Client: A tyrosine stands out on a helix at the binding site of my target, a glutaredoxin domain-containing protein from Blepharisma stoltei. My starting design is an 87-residue minibinder.

Target: MGAYCCSSQEPTRDDFSIENEVKDSNVVVFSKPGCTDSLRAKTLLYSIDALPKVIEVNKRTYYLKEKLKLETKQESFPYVFIAGKFIGGYEELQNQINKGTIQKMLKDENNKQTQ

Starting binder: GEEEFAKFRDEAEEEVDELAKASKDPKRKEIFYQMYIDYVEDLVSLIEEAEEEGEEEDFDVKEVAKELHEDFIKMLKKMKKAAKKKQ

Here is the predicted structure of the unmutated complex.
């Protein structure tokens, strides 16, 4: 019972596509458990009324880390995507929010997403 | 352990409740509660990974959880102060 008490793990990952996940949501954050920068990034997005889709990367989904590194060239969490564009981690997100860039991108994307 | 995380969860919920009450906008209330849920899930995931590791950096779940909690509470209080100014 103590070993892997989590029942069903994740589904097959063969169909997982970072492109698809970031295409379907205006705000996507790939997060690692216990990473303060991941929490900071999510909370910052909430503070500007931008609900993130959070994709947790843990031991069961560690293959996501390798895909993220390959596609973004970034080594550390979080991986923040806004309107399908890779922003970076917490510091990059904070800088872009301070410039108003994130808010503008989301405003433009909301016009498209509402069909 | 578990008592400590429950305390962090309860304190965060109280702050989120206050933040939600300071906002008159139902959509923002929903956002704040989703933010709380994400925080709780982060705590749970941290605990689950530590149990699977069984060990290693021993310190460190408690210290990491404390840092997460302190950061979260600080940000909630900032948001609450900003929300009250809109009143």

Consultant: That is target Tyr46, which meets binder Ile31, Gln34, Met35 and Asp38. All structures and binding effects here are inferred by computation, not observed. The binder's second helix runs past that tyrosine toward target Lys59, while its third covers target Gly34, Thr36, Leu39 and Arg40.

Client: Each step replaces a binder residue in the running best. Is Glu52Asp tolerated without loss of affinity?

Consultant: Yes, predicted affinity is about unchanged. On helix 2, Glu52 rests against target Lys59 and forms a salt bridge with Arg60. The shorter aspartate hardly reaches either, suggesting these contacts are dispensable. The starting design stays.

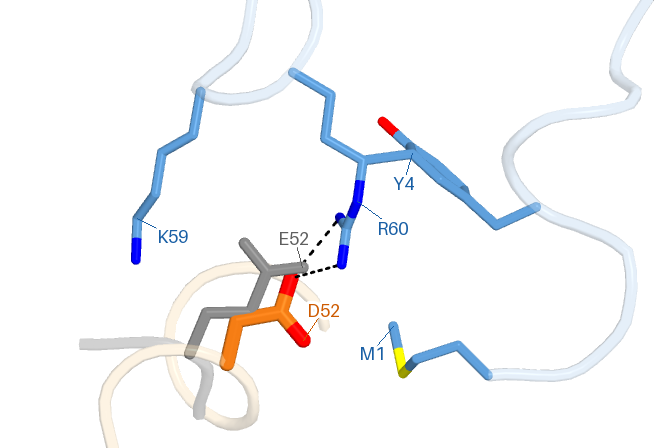
Glu52Asp near target Lys59 and Arg60, with the old side chain gray, the new one orange and target residues blue. In every panel, a dashed line is a polar contact in that particular model; only those that persist from model to model count as bonds in the text.

Client: Does Glu67Met disrupt association with the target?

Consultant: Yes, modelled association weakens, so Glu67 stays. Either side chain at this helix 3 position only grazes target Thr36. Binder Glu52 loses its bridge to target Arg60, but that seemed harmless before, so the contacts leave this unexplained.

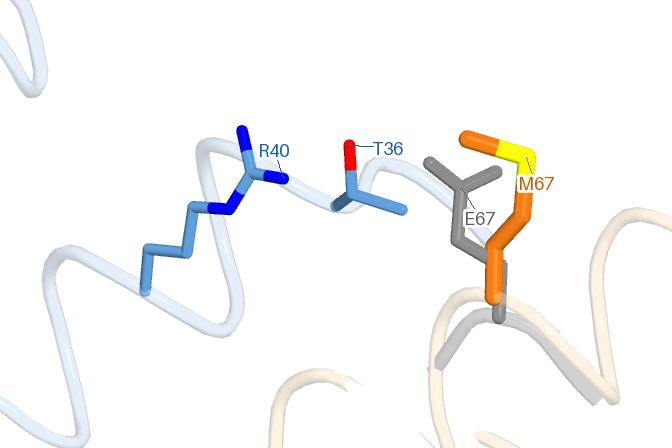
Glu67Met beside target Thr36 and Arg40.

Client: Does the Asp42Tyr variant enhance binding?

Consultant: No, it reduces predicted binding and is dropped. Asp42, on helix 2, hydrogen-bonds to the backbone of target Gly34. Tyrosine lies against Gly34, Thr36 and Leu39 and bonds to Thr36, but the binder shifts, and its Ser45, Leu46 and Glu49 lose contacts. Accommodating the ring probably costs more than it returns.

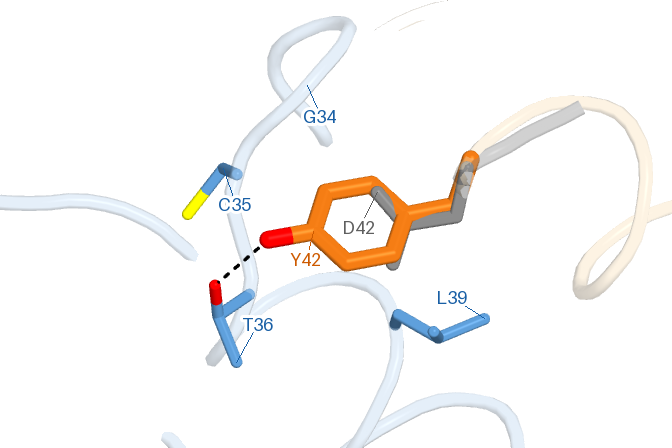
Asp42Tyr near target Gly34, Thr36 and Leu39, with the old binder laid onto the new pose.

Client: For my report, what is the expected effect of Arg28Tyr?

Consultant: It is expected to diminish binding greatly. Arg28, on helix 2, forms a salt bridge with target Asp49, which neutral tyrosine cannot do. That may be the cause, though the variant cannot be placed reliably on the target. Arg28 stays.

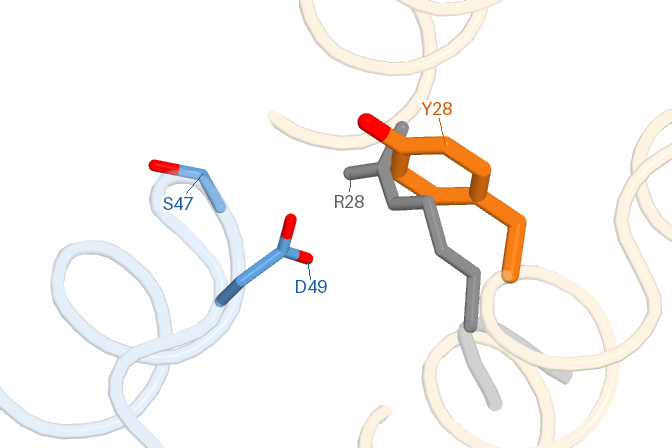
Arg28Tyr with target Ser47 and Asp49.

Client: Explain whether Ile31Phe gains or loses affinity compared with the running best.

Consultant: It loses a great deal of computed affinity. Ile31, on helix 2, fits against target Tyr46, Asp49 and Leu51. Phenylalanine gives up Asp49, and binder Asp42 and Ser45 lose hydrogen bonds. Despite new salt bridges elsewhere, the bulky ring seems to unsettle the helix's fit, and it is not kept.

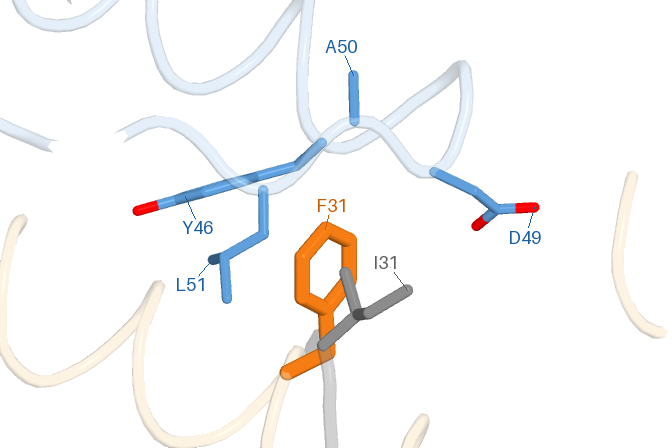
Ile31Phe beside target Tyr46, Asp49 and Leu51.

Client: I only have budget for variants that improve binding. Does Leu68Val qualify?

Consultant: It doesn't; predicted binding goes down. From helix 3, Leu68 spans target Gly34, Thr36 and Leu39, whereas valine reaches only Gly34. It is still hydrophobic, but apparently too short to cover this patch.

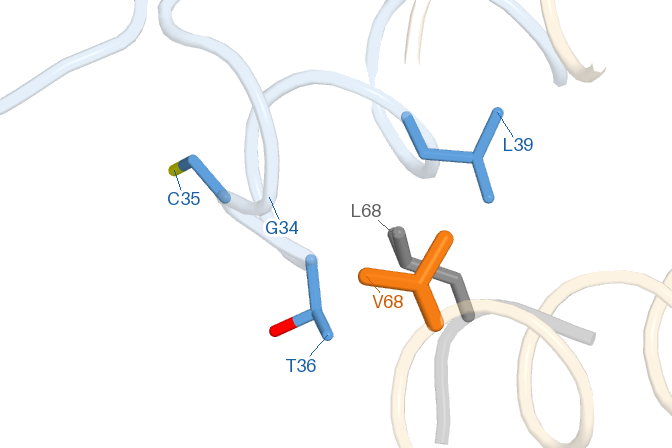
Leu68Val facing target Gly34, Thr36 and Leu39.

Client: Is Glu41Arg tolerated without loss of affinity?

Consultant: Yes, and predicted affinity even improves, making this the running best. Neither residue at this helix 2 position holds a steady contact with the target. However, neighbouring binder Asp42 trades its hydrogen bond to target Gly34 for a salt bridge with target Lys42. The benefit may be indirect, perhaps from rebalancing charge on a very acidic helix.

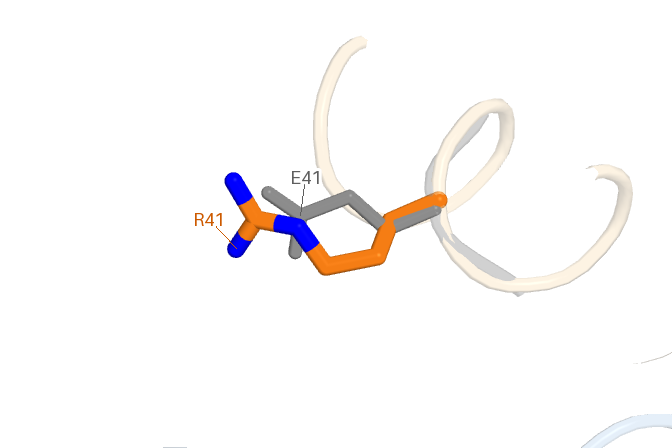
Glu41Arg, with no target residue close enough to draw.

Client: Does Glu53Asp disrupt association, now that Arg41 is in place?

Consultant: No, modelled association is essentially unaffected. In this comparison Glu53, late in helix 2, only brushes target Lys59, while aspartate forms a salt bridge with it. Charge pairs at an interface's edge compete with water, which may explain the lack of benefit. Glu53 stays.

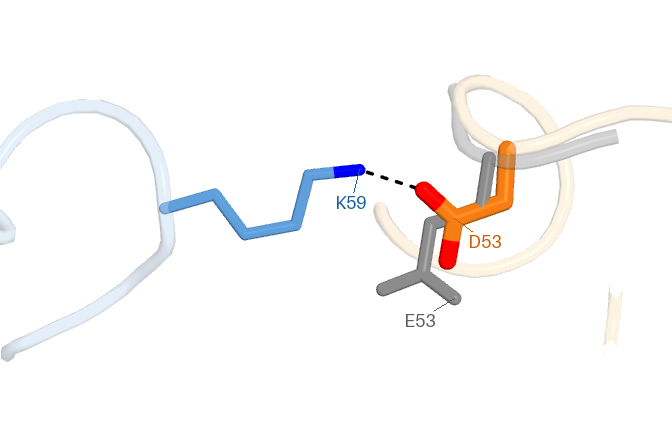
Glu53Asp beside target Lys59.

Client: Does the Glu49Met variant enhance binding?

Consultant: No, predicted binding is about the same, so Glu49 remains. From helix 2, it leans on target Asn58 and hydrogen-bonds to the Lys59 backbone. Methionine settles against target Pro33 instead, while binder Leu46 leaves target Gly34. The new nonpolar contact plausibly offsets those losses.

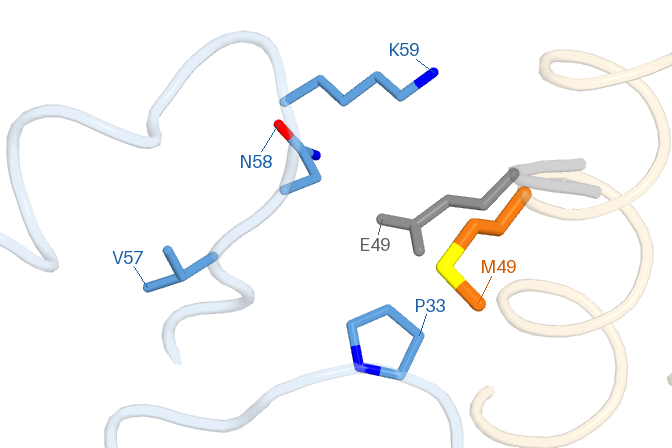
Glu49Met among target Pro33, Asn58 and Lys59.

Client: In short, what is the expected effect of Ser45Ile?

Consultant: It is expected to diminish binding sharply. Both side chains touch target Pro33 from helix 2, but only serine can hydrogen-bond to target Glu56. Binder Arg41 now pairs with Glu56, close to the like charge of target Lys42, and packing is lost elsewhere along the helix. The missing hydroxyl and added bulk could both matter. Ser45 stays.

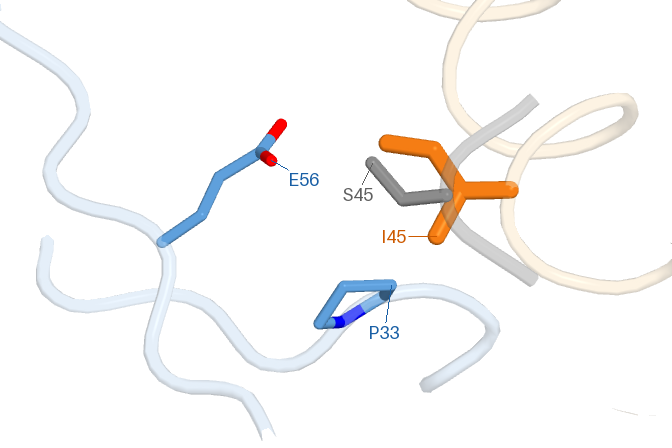
Ser45Ile beside target Pro33 and Glu56.

Client: Does Glu49Ala gain or lose affinity against the running best?

Consultant: It loses heavily in the predictions and is discarded. Alanine gives up target Asn58 and Lys59 without finding another partner, and binder Arg28, Met35 and Ser45 lose contacts too. Since methionine is tolerated, this position seems to need reach more than charge.

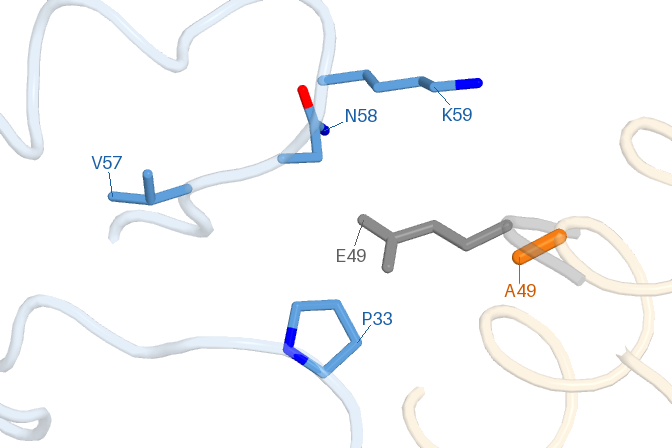
Glu49Ala with target Pro33, Asn58 and Lys59.

Client: Does Leu68Gln qualify for my budget?

Consultant: It doesn't; computed binding falls steeply. Leucine's packing against target Gly34, Thr36 and Leu39 gives way to glancing contacts, and helix 2 loses some of its hold. Glutamine has length but is polar. Together with valine, it suggests this position needs both size and hydrophobicity.

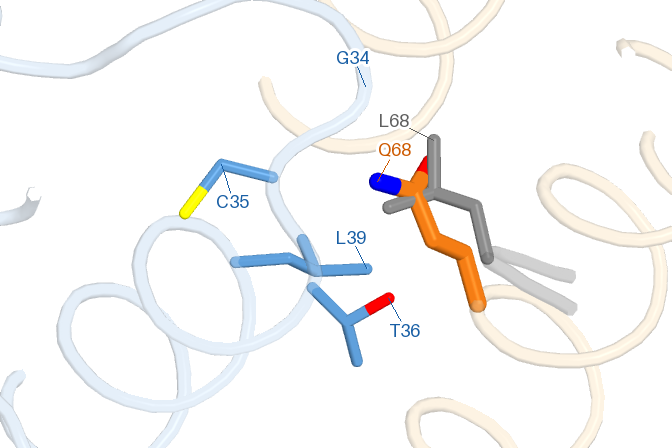
Leu68Gln facing target Gly34, Cys35, Thr36 and Leu39.

Client: Is Asp71Val tolerated without loss of affinity?

Consultant: Yes, and modelled affinity improves, so Val71 joins Arg41 in the running best. Asp71, on helix 3, forms a salt bridge with target Arg40. Valine forfeits the bridge but still rests against Arg40, and adds target Thr36 and Leu39. Extending the nonpolar patch beside binder Leu68 appears to be worth more than the charge pair.

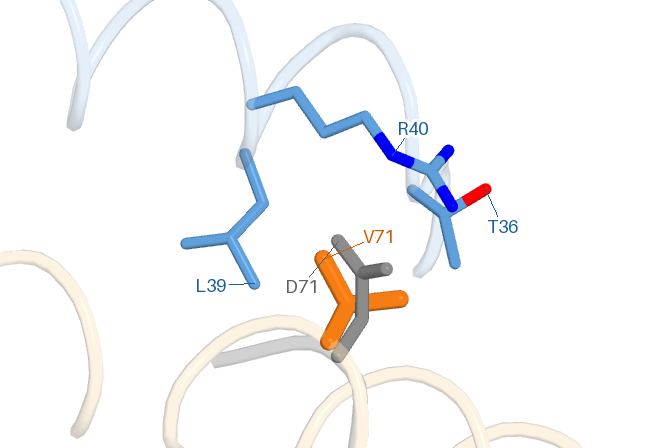
Asp71Val beside target Thr36, Leu39 and Arg40.

Client: Does Tyr39Phe disrupt association?

Consultant: Yes, association is predicted to weaken. Binder Tyr39, on helix 2, sits against target Leu39, which phenylalanine scarcely meets. Binder Arg28 also loses its hydrogen bond to target Ser47, and binder Met75 its contact with target Arg40. The hydroxyl may help position the ring, though it has no evident target partner. Tyr39 stays.

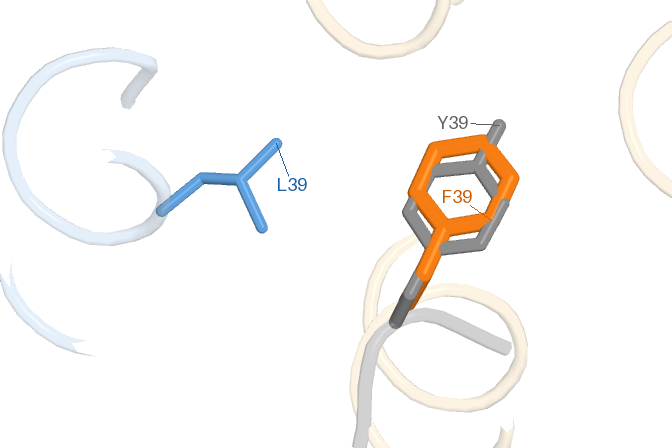
Binder Tyr39Phe beside target Leu39.

Client: Does the Leu46Ala variant enhance binding?

Consultant: No, computed binding is practically unaltered. Leu46, on helix 2, touches target Gly34, while alanine only skims Pro33 and Gly34. That contact apparently contributes little. The running best is unchanged.

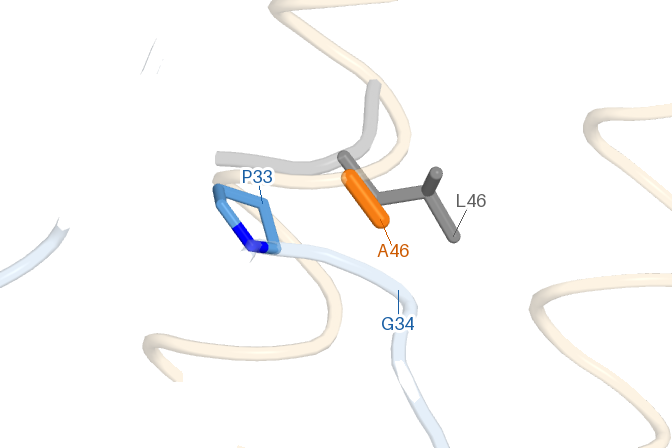
Leu46Ala near target Pro33 and Gly34.

Client: What effect should my report give for Ile31Leu?

Consultant: It is expected to have no appreciable effect, so Ile31 stays. Leucine keeps the contacts with target Tyr46 and Asp49, although binder Asp38 parts from target Lys42. Given the phenylalanine result, this spot seems to suit a medium-sized aliphatic side chain.

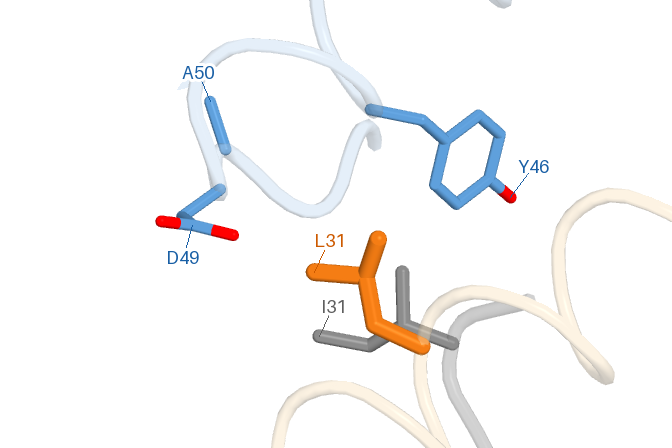
Ile31Leu beside target Tyr46 and Asp49.

Client: Which design is best overall?

Consultant: Glu41Arg + Asp71Val, predicted to bind far better than the start, with a confidently modelled interface.

Final binder: GEEEFAKFRDEAEEEVDELAKASKDPKRKEIFYQMYIDYVRDLVSLIEEAEEEGEEEDFDVKEVAKELHEVFIKMLKKMKKAAKKKQ

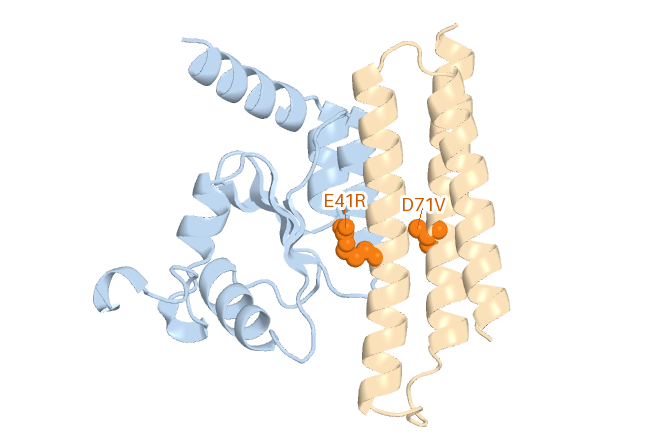
The final complex, with the target pale blue, the binder pale orange, and Glu41Arg + Asp71Val as orange spheres.

Client: What does this target want from a binder?

Consultant: The predictions favor nonpolar cover over target Gly34, Thr36 and Leu39, supplied by binder Leu68 and Val71, with Tyr39 alongside. Around target Tyr46 and Asp49, they favor isoleucine or leucine at binder position 31 and a positively charged Arg28. Binder Met35 and Asp38 also meet that tyrosine, but their importance is untested.

Further along helix 2, they favor arginine at 41, aspartate at 42 facing target Lys42, a small hydrogen-bonding Ser45 for target Glu56, and a side chain at 49 long enough to reach the target. Binder positions 46, 52 and 53 look more forgiving.

They argue against aromatic replacements at binder positions 28, 31 and 42, isoleucine at 45, alanine at 49, methionine at 67, removing the Tyr39 hydroxyl, and making position 68 shorter or polar.